# Designing a minibinder for a DinB superfamily protein

The target is a DinB superfamily protein from Planctomycetota.

Target sequence: MMNRDRIEDAYAAAHIRALTLLEDLHQTIEDMPAPGSDEHPLDWGHVGSLNHVCEQLADLKKHLVSPDND

Starting binder: SRRRRIRRLERRIERLQRDLSSAIEQLERYAARARATAGTASPEAREARAFIVELAQERVAKFSRRLGASRRDYERVVAQQ

Predicted starting complex, target first:
């Protein structure tokens, strides 16, 4: 097996897994209590938890945009 | 409100339809590659490409299940009074 082929195959597998994880995360966040819902009273804990998720997502995005461009 | 819930489900269904179409296209590309290279590929390469196809199949299956579930939820909410 050529080294170039091994790299391509490994990247393909990782790329599919990454896309799947992002789509799963999208659905998970979408299923969190909806803003303006009367069914689930929200508190500052809910806000804090979601803000923490936003911070982690921002860090991941920063990594993907500029991992070694500096 | 019921109208807001319906709107959210419509957007989810539209998104899942796009995701499913993209996943099917990806599966078709990788399955075609696996078939096209099978005659000359090493056993290692064949196994790697079968695994890639398996991952792509699992992604398609997941979106198909989510789309079906979302459509059932939509019908249930629309039927409420």
């Amino acid at each position: 097996m050529m080294n170039r082929d091994r790299i391509e195959d490994a990247y393909a597998a990782a790329h599919i897994r990454a896309l799947t994880l992002l789509e799963d995360l999208h659905q998970t966040i979408e299923d969190m209590p909806a803003p303006g819902s009367d069914e689930h009273p929200l508190d500052w804990g809910h806000v804090g938890s979601l803000n923490h998720v936003c911070e982690q997502l921002a860090d991941l995005k920063k990594h993907l945009v500029s991992p070694d461009n500096d | 409100s019921r109208r807001r819930r319906i709107r959210r489900l419509e957007r989810r269904i539209e998104r899942l339809q796009r995701d499913l179409s993209s996943a099917i296209e990806q599966l078709e590309r990788y399955a075609a590659r696996a078939r096209a290279t099978a005659g000359t590929a090493s056993p290692e390469a064949r196994e790697a490409r079968a695994f890639i196809v398996e991952l792509a199949q699992e992604r398609v299956a997941k979106f198909s299940r989510r789309l079906g579930a979302s459509r059932r939820d939509y019908e249930r909410v629309v039927a409420q009074q």

All structures and binding outcomes here are computed, and none comes from an experiment.

## The binder's helices and target residues 5 to 17

The first variant carries the binder mutations E44D and L55D, both in the second helix, and is disfavored by the calculation. It has no reliable pose. In the starting design, E44 forms a salt bridge with target R6, and L55 rests against target A13, I16 and R17. Aspartate may be too short for the bridge and too polar for the largely hydrophobic patch.

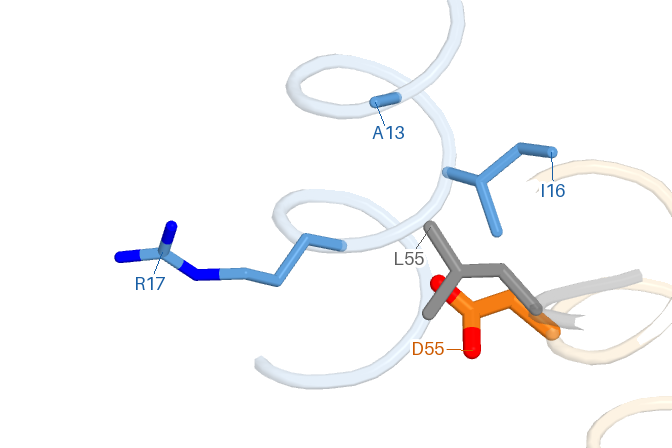
L55D beside target A13, I16 and R17, with the old side chain gray, the new one orange and target residues blue. Only one of the repeated predictions is pictured each time, with dashes for its possible hydrogen bonds; the discussion ignores those that don't recur across predictions.

With R4M and R49Y, predicted binding is greatly reduced, and the pose is uncertain. R4, in the first helix, only grazes target G36, whereas R49, in the second, pairs with target D5 and D9. Tyrosine lacks that positive charge, making R49Y the likelier cause.

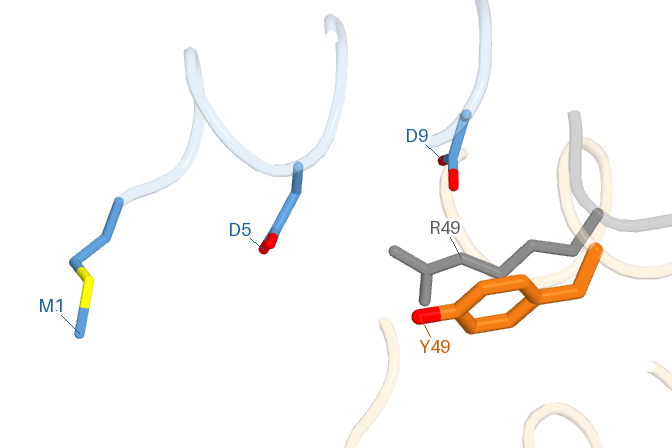
R49Y with target M1, D5 and D9.

## The surface around target E23

The combination D19Y, F63L and R66W is computed to be favorable and becomes the current lead. Y19, in the first helix, replaces a negative charge near target E23 with a ring that lies against it and hydrogen-bonds to target H26. On the second helix, L63 maintains the contact with target E23, while W66 trades a salt bridge to target D24 for packing across E23, D24 and Q27. Binder R15 also gains hydrogen bonds to target H26 and Q27. No single mutation can be credited.

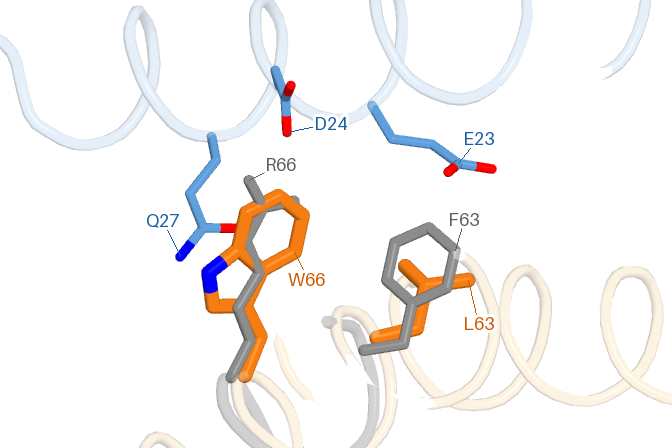
R66W and F63L with target E23, D24 and Q27.

Y19L, W66H and R71I leave predicted binding about unchanged and are not kept. L19 hardly reaches target E23, but H66 hydrogen-bonds to target D24, and binder L16 and R59 gain packing, so gains may offset losses. Position 71 makes no lasting contact in either form.

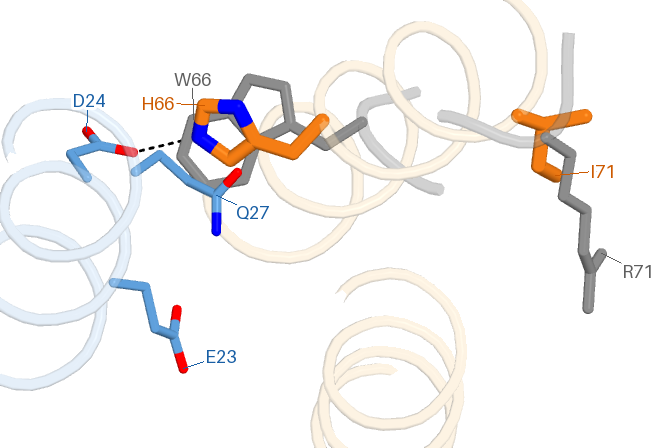
W66H and R71I with target E23, D24 and Q27.

Predicted binding is improved by Y19D with L63N, and both are carried forward. N63 hydrogen-bonds to target E23, and an amide plausibly suits that carboxylate better than leucine does. The restored D19 again puts like charges together, so that repulsion appears tolerable. The current lead now differs from the start by F63N and R66W.

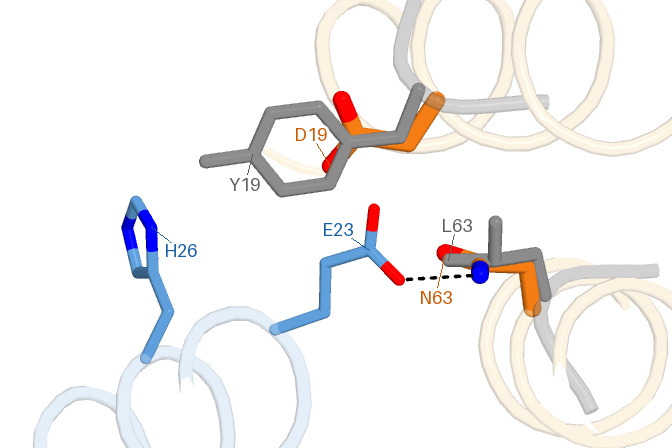
Y19D and L63N with target E23 and H26.

## Charged positions along both helices

S42Y with R59Y is strongly disfavored by the calculation, which cannot place the binder with confidence. In the current lead, the loop residue S42 merely brushes target M1. R59 lies against target L19 and bridges to E23, a charge pairing that tyrosine cannot supply.

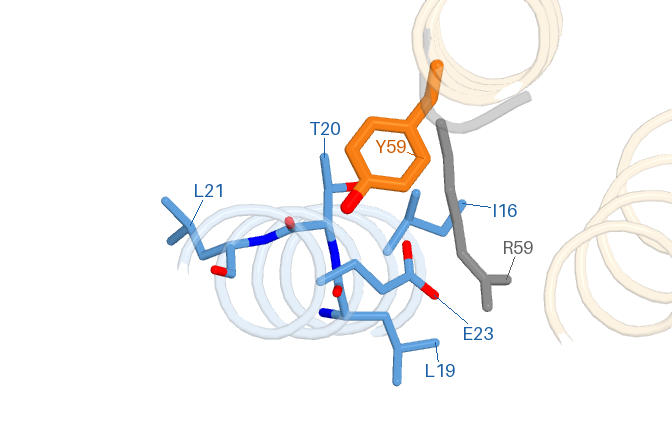
R59Y, overlaid on the earlier design's pose, with target I16, L19, T20, L21 and E23.

R33M and R49M together are predicted to diminish binding sharply, with no dependable pose. These arginines reach target D9 from different helices. Methionine keeps much of their length but none of their charge, which suggests that D9 needs a positive partner.

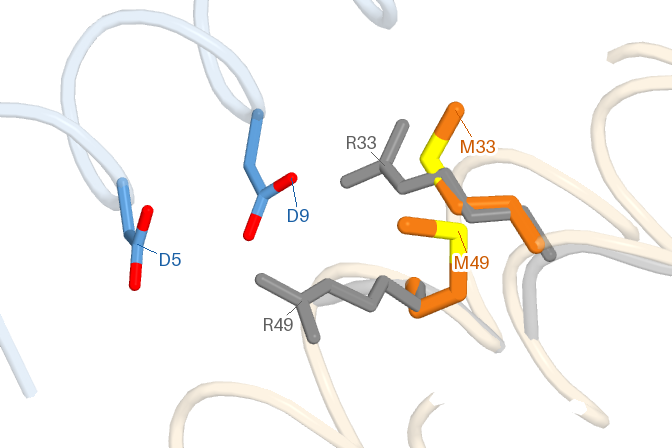
R49M and R33M, overlaid on the earlier design's pose, with target D5 and D9.

The set R15L, R49M and K62P is computed to be highly unfavorable, and its pose is unresolved. It removes the salt bridges from R15 to target E30, R49 to target D9 and K62 to target D24. Proline may also distort the second helix.

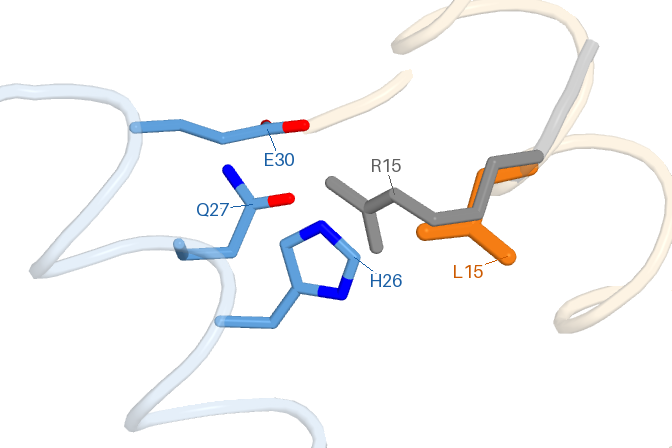
R15L, overlaid on the earlier design's pose, with target H26, Q27 and E30.

For E44Q with A56M, predicted binding is much reduced. Neutral Q44 loses the bridge to target R6. The larger M56 packs against target I16, while binder Q26 and Y30 lose their hold on that residue, perhaps through crowding.

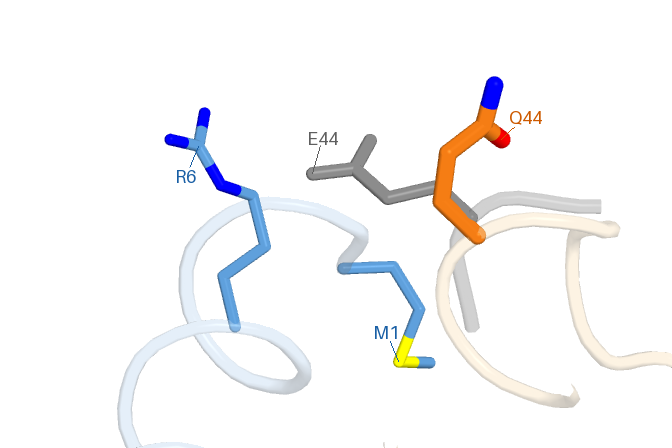
E44Q with target M1 and R6.

## The two ends of the interface

R12Y with W66K is disfavored by the calculation. Y12, in the first helix, lies along target H26, Q27 and E30 but gives up arginine's bridges to E30 and D31. Binder R15 loses its bridge to target E30 as well. New bridges from K66 to target D24 and from binder R8 to target E30 apparently do not compensate.

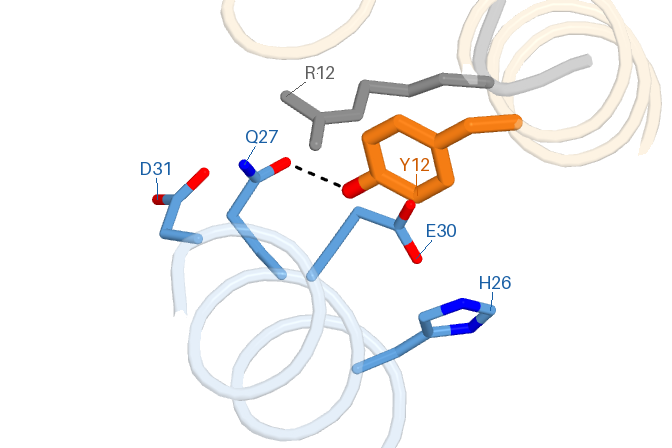
R12Y with target H26, Q27, E30 and D31.

A45G with W66R is predicted to boost binding and gives the new current lead. R66 recovers its bridge to target D24 while packing against D24 and Q27. G45, in the second helix, gives up alanine's contact with target M1 and only skims D9. The restored charge pair may help, although an earlier gain came with its removal, and the contribution of glycine is unknown.

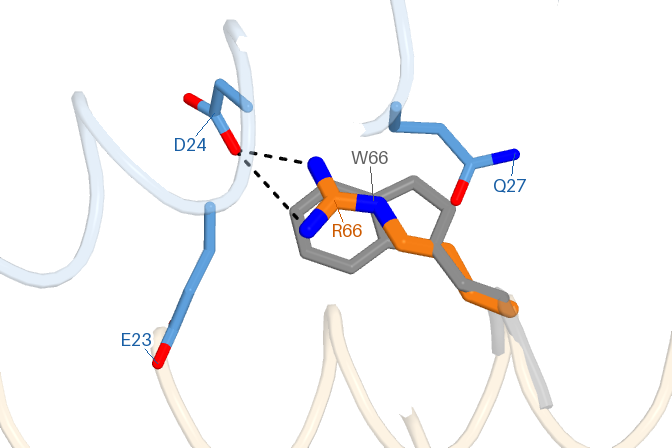
W66R with target E23, D24 and Q27.

## The central patch and its polar neighbors

Predicted binding is reduced by E44H with I52H. H44 touches target R6 without forming a salt bridge. H52 retains isoleucine's contacts with target D9, A12 and A13 and adds a hydrogen bond to the D9 backbone, but a polar ring may be a poorer match for the alanines.

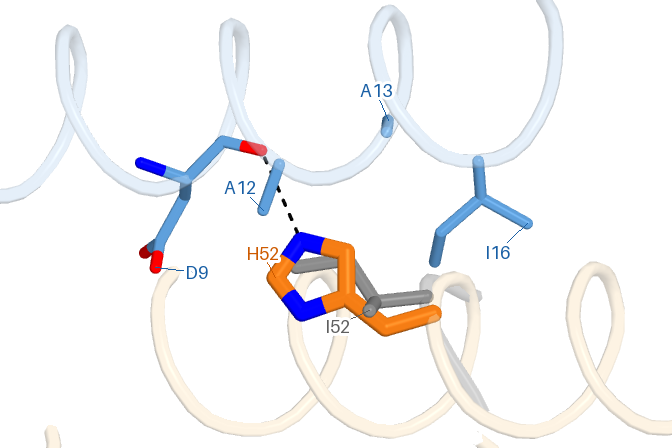
I52H with target D9, A12, A13 and I16.

Q26R with R59F is computed to be very unfavorable. In the first helix, residue 26 shifts from target I16 to L19. F59 packs against target L19, T20 and E23 but cannot neutralize E23, and the distant bridge from binder E44 to target R6 also disappears.

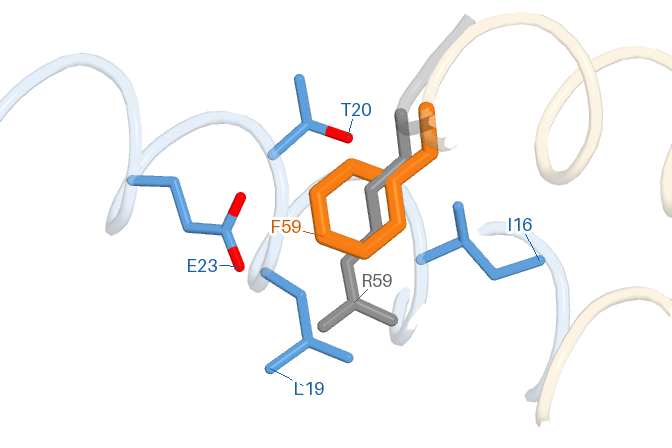
R59F with target I16, L19, T20 and E23.

L16Q and I52M are predicted to diminish binding substantially. Q16, in the first helix, gains a hydrogen bond to target Q27, and M52 touches the same target residues as isoleucine. These contacts do not explain the result.

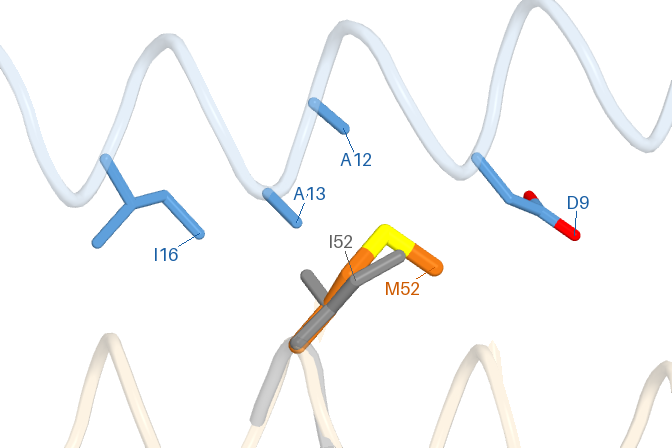
I52M with target D9, A12, A13 and I16.

The calculation strongly disfavors R12F, D19N and R59K together. F12 loses the bridges to target E30 and D31, and N19 scarcely meets target E23. K59 keeps the bridge to target E23 but no longer packs against it, and binder L55 loses target I16. Preserving the charge at position 59 is not enough in this combination.

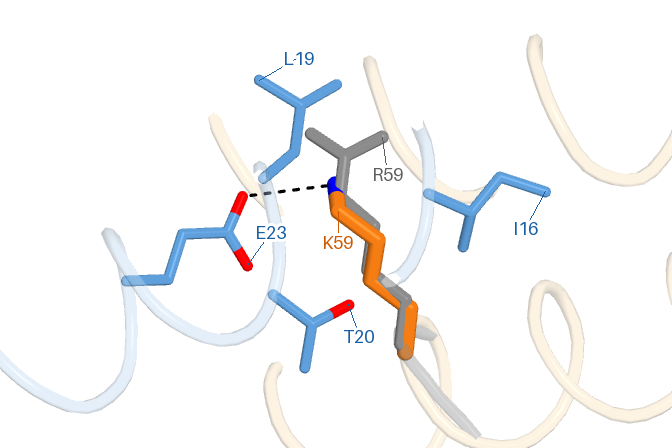
R59K with target I16, L19, T20 and E23.

With R49Q and R66E, predicted binding is markedly reduced. Q49 offers target D9 a hydrogen bond in place of a salt bridge. E66 still touches target Q27 but loses the bridge to D24, and its negative charge probably suits this acidic surface poorly.

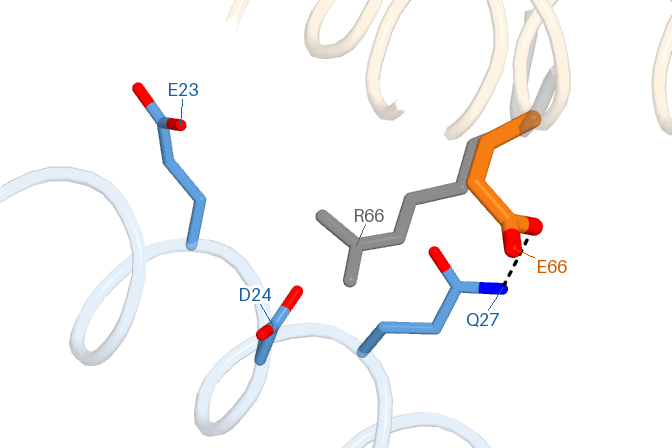
R66E with target E23, D24 and Q27.

R15I, L55Y and R59V are computed to be strongly unfavorable, and no trustworthy pose emerges. Short hydrophobic side chains replace the arginines that pair with target E30 and E23. Tyrosine may also be too bulky for leucine's place against target A13, I16 and R17.

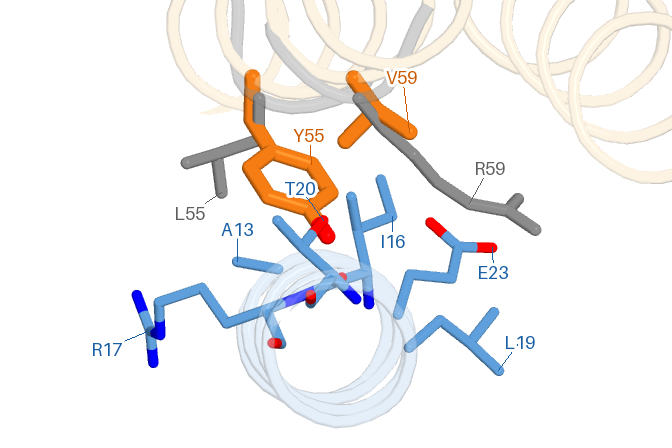
L55Y and R59V, overlaid on the earlier design's pose, with target A13, I16, R17, L19, T20 and E23.

## The edges of the binding surface

R8A, R12W and S42V are predicted to diminish binding greatly. The binder shifts, and W12 settles against target A34 instead of pairing with E30 and D31. Binder R15 also loses its bridge to target E30. Positions 8 and 42 have only glancing contacts to lose, so R12W is the more plausible cause.

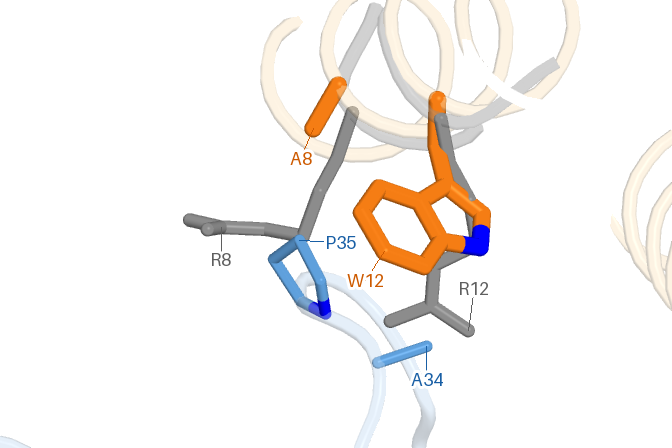
R12W and R8A with target A34 and P35, with the old binder overlaid on the new pose.

Q26K with K62L is disfavored by the calculation. K26 leaves target I16 to pack against L19 and hydrogen-bond to H15. L62 makes only faint contact with target T20 and D24, and losing lysine's bridge to D24 may outweigh the new interactions.

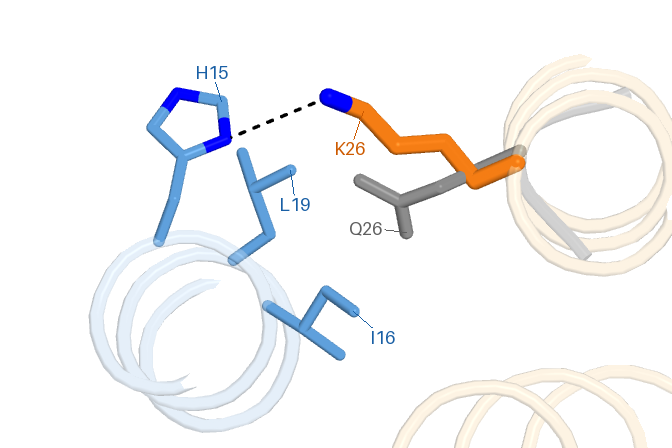
Q26K with target H15, I16 and L19.

## What the predictions favor

The best design is the current lead, which differs from the start only by A45G and F63N. Its predicted binding is greatly improved, and its interface is modelled with confidence.

Final binder: SRRRRIRRLERRIERLQRDLSSAIEQLERYAARARATAGTASPEGREARAFIVELAQERVAKNSRRLGASRRDYERVVAQQ

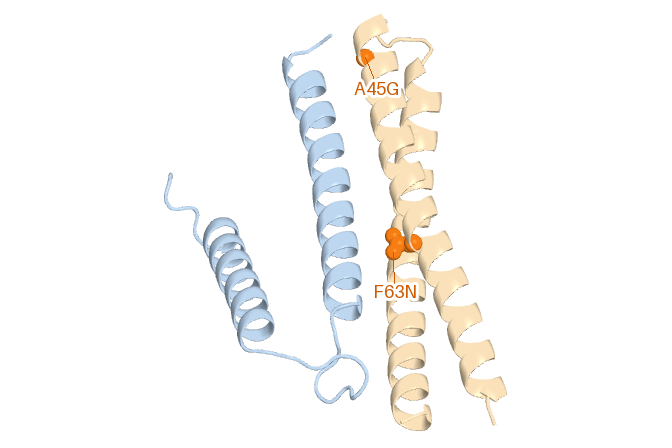
The final complex, with the target pale blue, the binder pale orange and the side chains that differ from the start as orange spheres.

The predictions favor a hydrophobic center flanked by complementary charges. Binder Y30, F51, I52 and L55, assisted by Q26, cover target A12, A13 and I16. Moderately sized aliphatic side chains appear to suit positions 52 and 55, with isoleucine and leucine the preferred choices.

Around that center, the calculations favor positive partners for the target's acidic residues: R33 and R49 for D9, R59 for E23, K62 and R66 for D24, R15 for E30, and R12 for E30 and D31. Target R6 calls for the opposite charge, supplied by binder E44. At binder position 63, asparagine gives target E23 a hydrogen-bond donor. Positions 19 and 66 appear more accommodating, as both improved variants and the final design accept different side chains there.

The predictions argue against replacing the arginines at 12, 15, 49 and 59, placing an acid at 55 or 66, or putting proline in the second helix. Added packing rarely seems to repay a lost salt bridge. Because every variant combines mutations, these preferences remain inferences, best supported where different substitutions at one position give the same outcome.